A leucine on an exposed strand offers a binder two things: a backbone to pair with and a greasy side chain to lean against. It belongs to our target, a STAS domain-containing protein from Tateyamaria, and the binder is a nanobody whose CDR3 loop runs along that strand.

Target sequence: MNDVVSLPARLDATTAPELMAELLAYDHAADIRLDAAKTVHIGAMGAQVLLSACRTADASNRTLSIDNLQPRAHQQLSLMGLTELTTPKEAT

Starting nanobody: QVQLVESGGGLVQPGGSLRLSCAASGFSLRSNSVTWVRQAPGKGPEWIATIYSDGDIYYDDSTKGRFTISRDNAKNTLYLQMTSLKPEDTALYYCAKARLIIPNYGGEVIKYRGPGTQVTVSS

Predicted structure:
Amino acid sequence: MNDVVSLPARLDATTAPELMAELLAYDHAADIRLDAAKTVHIGAMGAQVLLSACRTADASNRTLSIDNLQPRAHQQLSLMGLTELTTPKEAT
Amino acid sequence: QVQLVESGGGLVQPGGSLRLSCAASGFSLRSNSVTWVRQAPGKGPEWIATIYSDGDIYYDDSTKGRFTISRDNAKNTLYLQMTSLKPEDTALYYCAKARLIIPNYGGEVIKYRGPGTQVTVSS
Repeated sequence: MNDVVSLPARLDATTAPELMAELLAYDHAADIRLDAAKTVHIGAMGAQVLLSACRTADASNRTLSIDNLQPRAHQQLSLMGLTELTTPKEAT
Repeated sequence: QVQLVESGGGLVQPGGSLRLSCAASGFSLRSNSVTWVRQAPGKGPEWIATIYSDGDIYYDDSTKGRFTISRDNAKNTLYLQMTSLKPEDTALYYCAKARLIIPNYGGEVIKYRGPGTQVTVSS
């Protein structure tokens, strides 16, 4: 059951709790796949849900992917201090 | 321990083909997403193709149609078949396991990577 989770047009305080609940129910050994094709705005609460999902997946050696991310939404993630998620670390 | 080791690089004429290999140990390709990334001199890293744990494949638009990612789960090995090579494809190619993958953008967070194999396309 490796479904792709579709992100809403606005991922902000009004939609972030529902996304969080969906990701918490996503109990798979497989990587987490998010589809951001419709997403035009990511607010701070939405970004925190994505960070939490990334950290949860990483703890179990799973990868989080954000497919089809539009340029404005990508810029919003970068500006909100998710730079630690974009910085490579050396392999151990 | 996780280890990724690439091979198959070399010098090739424009229009030529190469098949890169990435031998993985310390984790199973069957249960993990893995990615080919390249980095040309003076440029940032470029994500080329990802094969997800369930077998789905994503290609970056710049190499789509010319490069094919695949894996052999029994040998725990990832491959990149490259065709119609151009001088612009000259780069260090490495495989990676990432925390975060954002296709078509550079700067994805890489948890593990190999040392890479050099591909040089020149007459």

Every structure and binding verdict here comes from computation, not experiment. Numbering is sequential along each chain rather than by an antibody scheme. Mutations are always in the nanobody, and each variant is compared with its parent, the best design so far.

## Variant 1: positions 52 and 102

Tyr52Gln with Ile102Arg ranks far worse. In the parent, Tyr52 in CDR2 rests against the target's Arg33, and Ile102 in CDR3 against its Leu69. The variant has no reliable pose, perhaps because polar replacements suit those surfaces poorly.

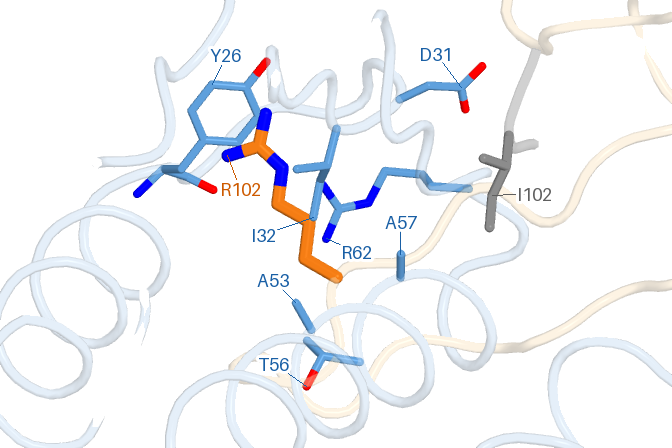
Ile102Arg overlaid on the parent's pose, old side chain gray and new orange, with target residues including Asp31, Ile32 and Arg62 in blue. These views use one predicted model apiece and draw its polar contacts as dashes; the text counts only contacts that most of the models share.

## Variant 2: three aromatics

Ile101Tyr, Ile102Tyr and Ile110Trp send computed binding sharply down. The parent's Ile101 pairs its backbone with target Leu64 and Ile66, while Ile110 only grazes the target. Bulky rings may crowd the pairing, though no trustworthy pose emerges to show it.

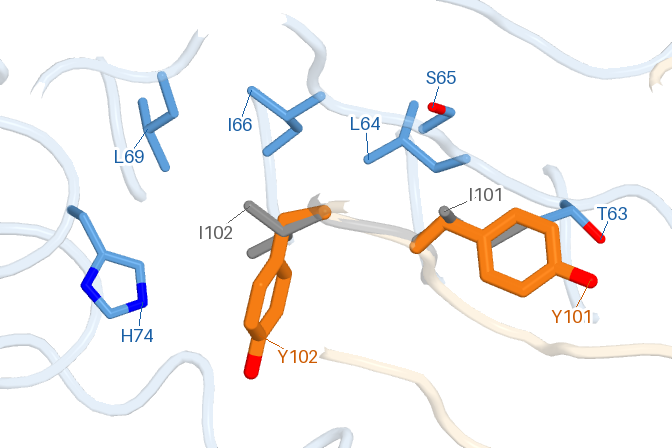
Ile101Tyr and Ile102Tyr with target Thr63 through Ile66, Leu69 and His74.

## Variant 3: positions 99 and 107

With Arg99Ser and Gly107Tyr, predicted affinity increases, and both carry forward. Ser99 gives up a salt bridge to target Asp58 but keeps the backbone bond to target Leu64. Tyr107 reaches target Leu82, plausibly burying surface that glycine cannot, and the binder's Asn104 gains contacts with target Asn68 and Leu69. Either mutation could be responsible.

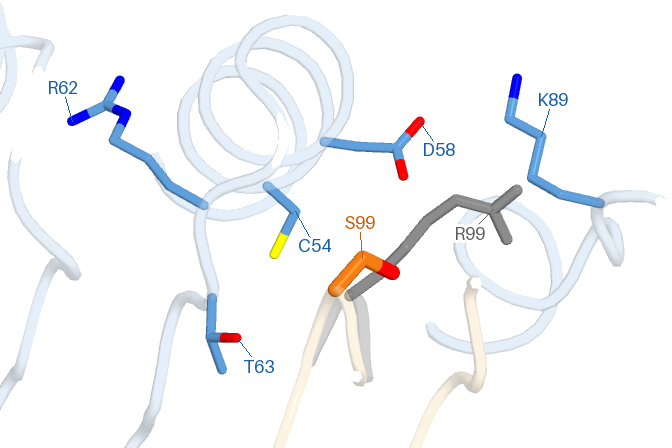
Arg99Ser with target Cys54, Asp58 and Thr63.

## Variant 4: positions 53 and 104

Ser53Thr plus Asn104Ser is much less likely to bind, by the model, and yields no dependable pose. Ser53 only brushes target Asp31, whereas Asn104 hydrogen-bonds to the backbone of target Leu69. Serine may be too short to replace that bond.

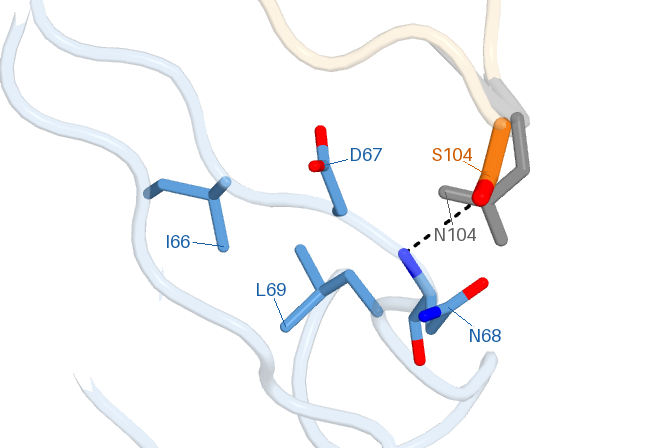
Asn104Ser with target Ile66 through Leu69.

## Variant 5: all three loops

Asn32His, Tyr58Lys and Ile101Val rank better, giving a new parent. His32 in CDR1 turns a glancing contact into packing and a hydrogen bond with target Arg62. Val101 no longer leans on target Thr63 but preserves the strand pairing. Lys58 loses tyrosine's hydrogen bond to target Asp67 and puts a positive charge near target Arg33, so the gain may come despite it.

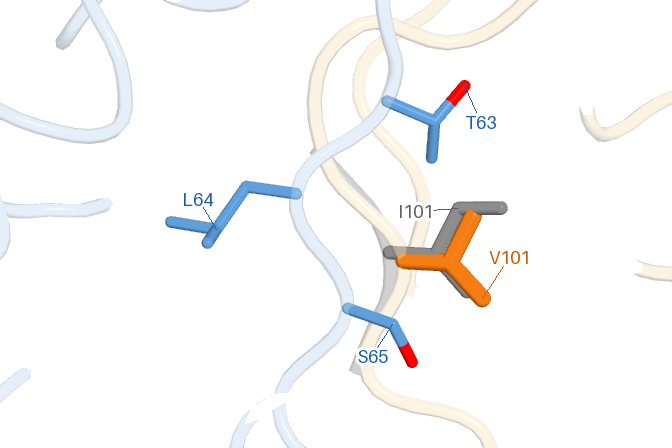
Ile101Val with target Thr63, Leu64 and Ser65.

## Variant 6: positions 53 and 109

Predicted affinity decreases steeply with Ser53Thr and Val109Lys. The parent's Val109 sits against target Thr86, where a long, charged side chain may be hard to fit. Without a credible pose, that remains a guess.

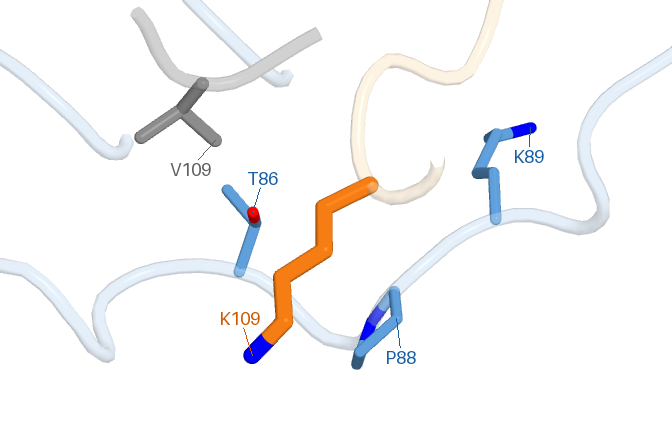
Val109Lys overlaid on the parent's pose, with target Thr86, Pro88 and Lys89.

## Variant 7: positions 57 and 104

Computed binding goes down with Ile57Thr and Asn104Gly. Neither residue at 57 makes lasting contact with the target. Gly104 loses the hold on target Asn68 and Leu69 and may loosen the loop, making it the likelier cause.

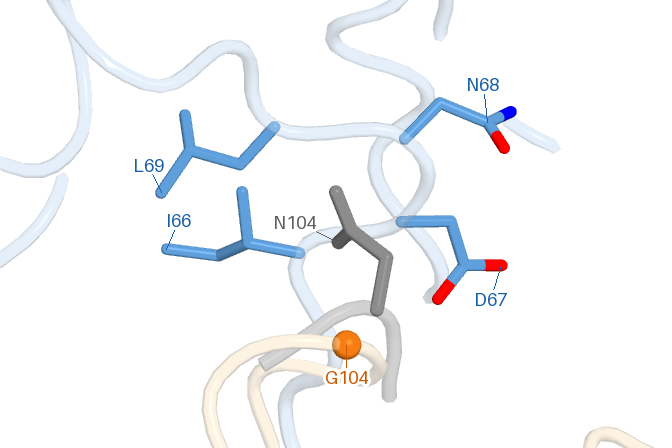
Asn104Gly with target Ile66 through Leu69.

## Variant 8: positions 32, 58 and 104

His32Lys, Lys58Tyr and Asn104Gly rank far worse. The restored Tyr58 hydrogen-bonds to target Arg33 and Asp67, but Lys32 loses histidine's grip on target Arg62, and Gly104 again lets go. Those losses appear to outweigh the gain.

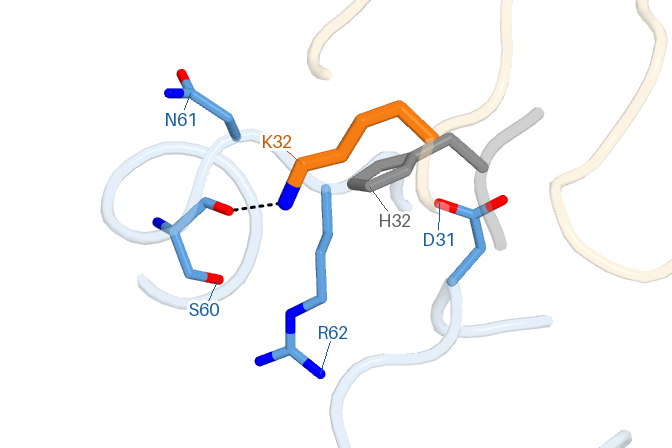
His32Lys with target Asp31, Asn61 and Arg62.

## Variant 9: positions 100 and 104

Leu100Val and Asn104Gln make binding less likely in the model. Gln104 keeps asparagine's contacts. Val100, however, loses target Leu64 and Ile66 while picking up Leu85, suggesting that valine is too short to fill this hydrophobic patch.

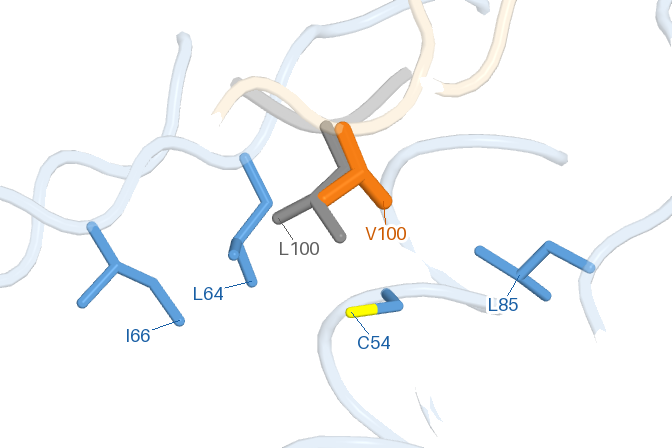
Leu100Val with target Cys54, Leu64, Ile66 and Leu85.

## Variant 10: positions 53, 104 and 112

Ser53Gly, Asn104Arg and Tyr112Val bring a large decrease in predicted affinity. Little changes at 53, but Arg104 disengages from target Asn68 and Leu69, and Val112 cannot make tyrosine's hydrogen bond to target Asn61. Losing two polar anchors together probably explains the fall.

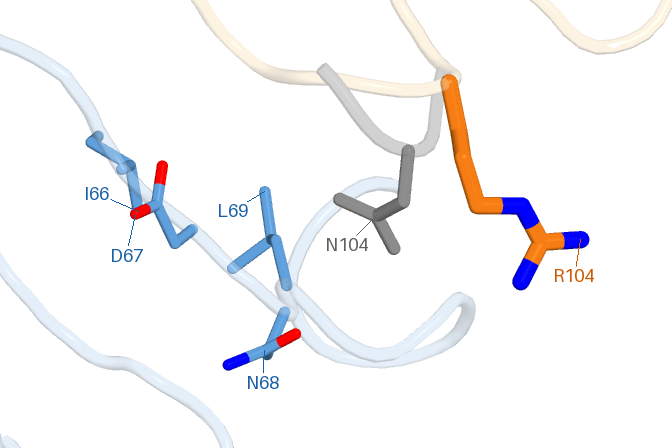
Asn104Arg with target Ile66 through Leu69.

## Variant 11: positions 54, 99 and 100

With Asp54Gly, Ser99Ala and Leu100Phe, computed binding goes far down. Phe100 keeps leucine's partners and adds target Leu85. Meanwhile, Gly54 drops a salt bridge to target Arg33, and Ala99 lacks the hydroxyl that bonds to target Asp58. The extra packing does not seem to compensate.

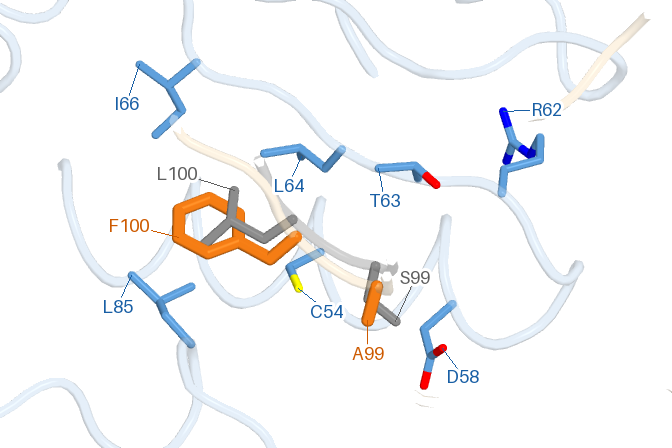
Leu100Phe and Ser99Ala with target Cys54, Asp58, Leu64, Ile66 and Leu85.

## Variant 12: two arginines

His32Arg with Lys111Arg ranks worse. Arg32 trades the hydrogen bond to target Arg62 for bonds to nearby target backbone. Arg111 forms a salt bridge with target Asp58 but loses lysine's hydrogen bonds to that residue's backbone and to target Asn61. Fit may matter more than charge here.

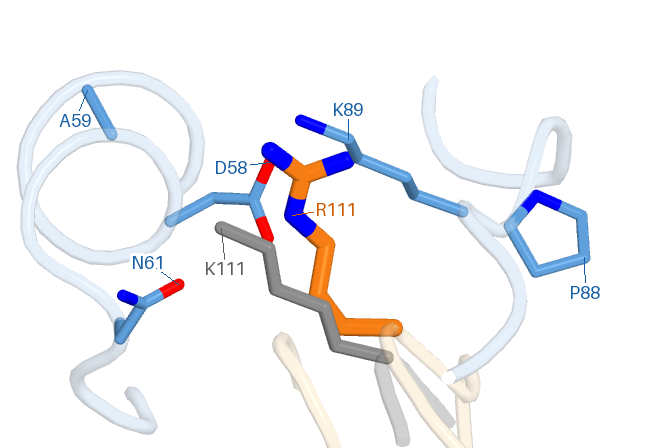
Lys111Arg with target Asp58, Asn61 and Lys89.

## Variant 13: positions 53, 57 and 108

Ser53Thr, Ile57Thr and Glu108Val push computed binding up, and all three join the parent. The contacts do not readily explain it: Thr53 merely skims target Asn2 and Asp31, and the other two have no stable partner. Elsewhere, the binder's Val109 gains target Leu85, while its Asp54 loses the salt bridge to target Arg33. The benefit may lie in loop shape.

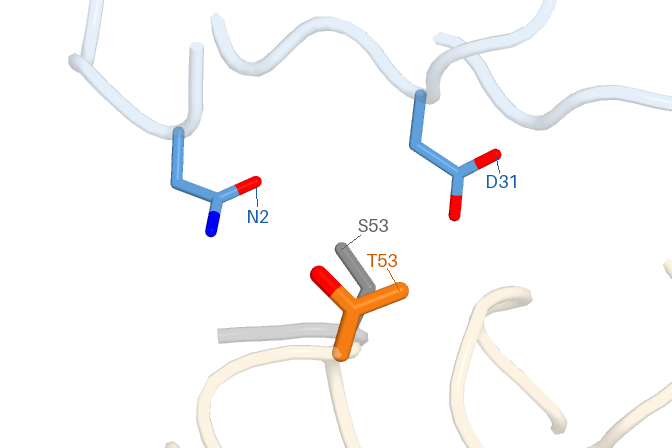
Ser53Thr with target Asn2 and Asp31.

## Variant 14: positions 98, 99 and 112

The model finds Ala98Thr, Ser99Glu and Tyr112Leu much less likely to bind. Thr98 keeps its backbone bond to target Thr63, but Glu99 puts a negative charge beside target Asp58, and Leu112 loses tyrosine's contact with target Ala91. The pose shifts, plausibly through repulsion between the acids.

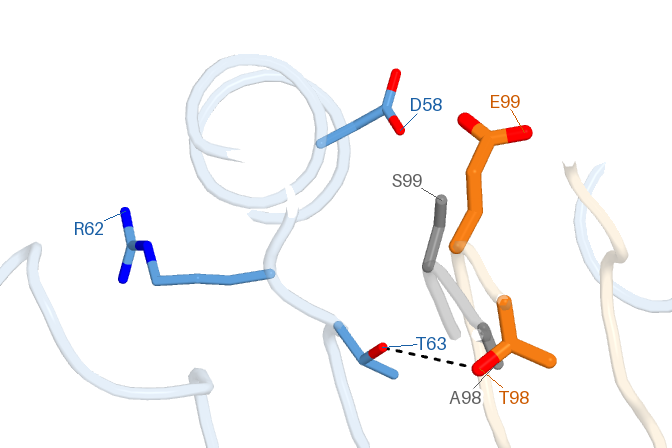
Ser99Glu and Ala98Thr with target Asp58, Arg62 and Thr63.

## Variant 15: positions 52, 98 and 100

Tyr52Leu, Ala98Val and Leu100Asp rank far worse, with no convincing pose. Leucine cannot reproduce Tyr52's hydrogen bond to target Ser65. Aspartate at 100 would bury a charge among target Cys54, Leu64, Ile66 and Leu85, which is probably costly.

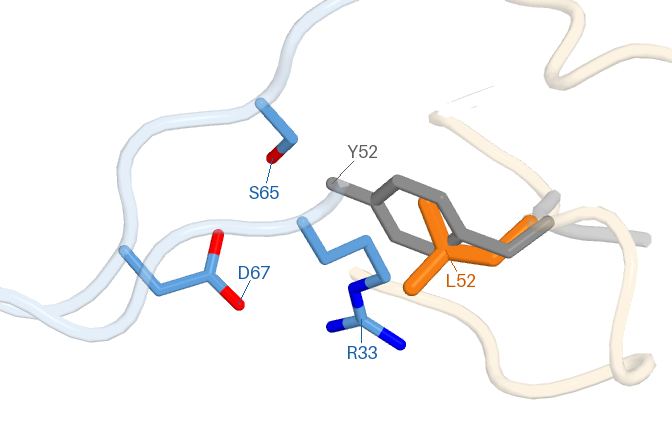
Tyr52Leu overlaid on the parent's pose, with target Arg33, Ser65 and Asp67.

## Variant 16: positions 56 and 107

Asp56Glu and Tyr107Leu leave predicted affinity about level, so the parent stays. Glu56 preserves the salt bridge to target Arg33. Leu107 settles on target Thr86 and Thr87 instead of Leu82 and Thr83, suggesting that this edge accepts more than one packing arrangement.

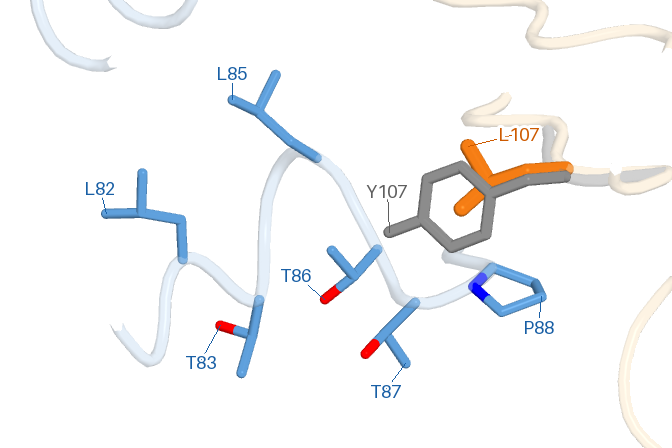
Tyr107Leu with target Leu82, Thr83, Thr86 and Thr87.

## Variant 17: positions 53, 99 and 104

Thr53Ser, Ser99Arg and Asn104Gly lower computed binding. Arg99 recovers its salt bridge to target Asp58, but Gly104 forfeits target Asn68 and Leu69. Since Asn104Gly also appears in earlier losses, arginine is not necessarily at fault.

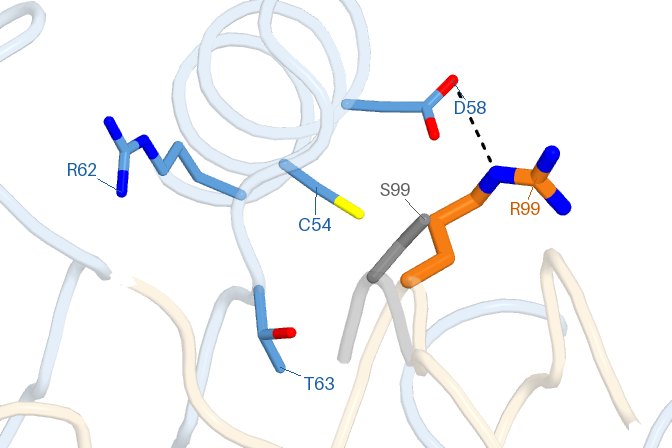
Ser99Arg with target Cys54, Asp58 and Thr63.

## Variant 18: positions 31 and 33

After Ser31Leu and Ser33Arg, predicted affinity decreases greatly. The new arginine gains a salt bridge to target Asp31 and several hydrogen bonds. Leu31 loses a backbone bond to target Arg62, and the binder's Tyr52 parts from target Ser65. These mixed changes do not account for so large a drop.

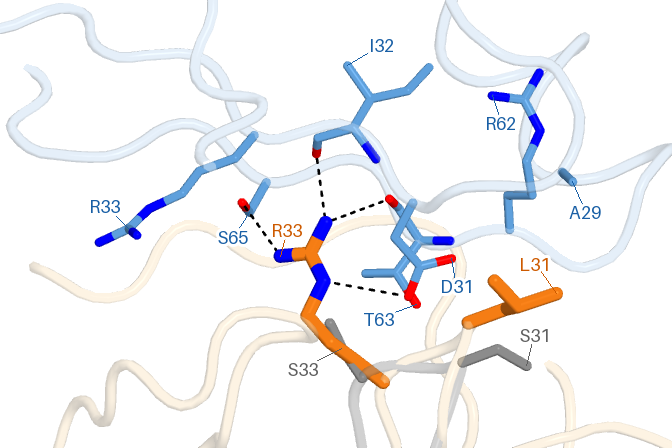
Ser33Arg and Ser31Leu with target Asp31, Arg62, Thr63 and Ser65.

## Variant 19: positions 101, 103 and 112

Val101Asp, Pro103Gln and Tyr112Arg rank far worse, and the model cannot place the nanobody reliably. Aspartate favors strands less than valine, so it may disrupt pairing with target Leu64 and Ile66. Losing proline's rigidity and tyrosine's contact with target Ala91 could add to the cost.

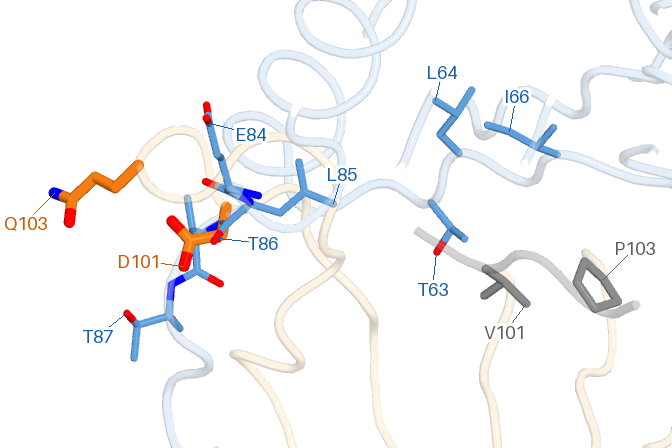
Val101Asp and Pro103Gln overlaid on the parent's pose, with target Leu64, Ile66 and Leu85.

## What this target wants

Variant 13 is the overall best and ranks far better than the start. It carries Asn32His, Ser53Thr, Ile57Thr, Tyr58Lys, Arg99Ser, Ile101Val, Gly107Tyr and Glu108Val.

Final nanobody: QVQLVESGGGLVQPGGSLRLSCAASGFSLRSHSVTWVRQAPGKGPEWIATIYTDGDTKYDDSTKGRFTISRDNAKNTLYLQMTSLKPEDTALYYCAKASLVIPNYGYVVIKYRGPGTQVTVSS

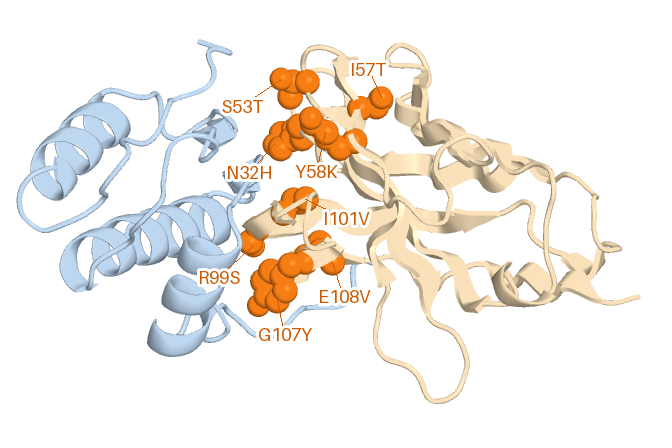
The final complex, target pale blue and nanobody pale orange, with side chains that differ from the start as orange spheres.

Because mutations always come in groups, preferences at single positions are inferences. The predictions favor a CDR3 whose backbone at 99 and 101 pairs with target Leu64 and Ile66. That stretch does best with serine at 99 facing target Asp58, leucine at 100 in the hydrophobic patch, and branched, nonpolar residues at 101 and 102. Further along, the binder's Asn104 and Tyr105 hold target Leu69, position 107 takes tyrosine or leucine, Val109 and Tyr112 add packing, and Lys111 engages target Asp58 and Asn61.

In the other loops, the model favors His32 against target Arg62, serines at 31 and 33, Tyr52 against target Ser65, and an acid at 56 for target Arg33. It disfavors designs that replace Asn104 or Tyr112, crowd 101 and 102 with aromatic rings, or put acids at 99 through 101.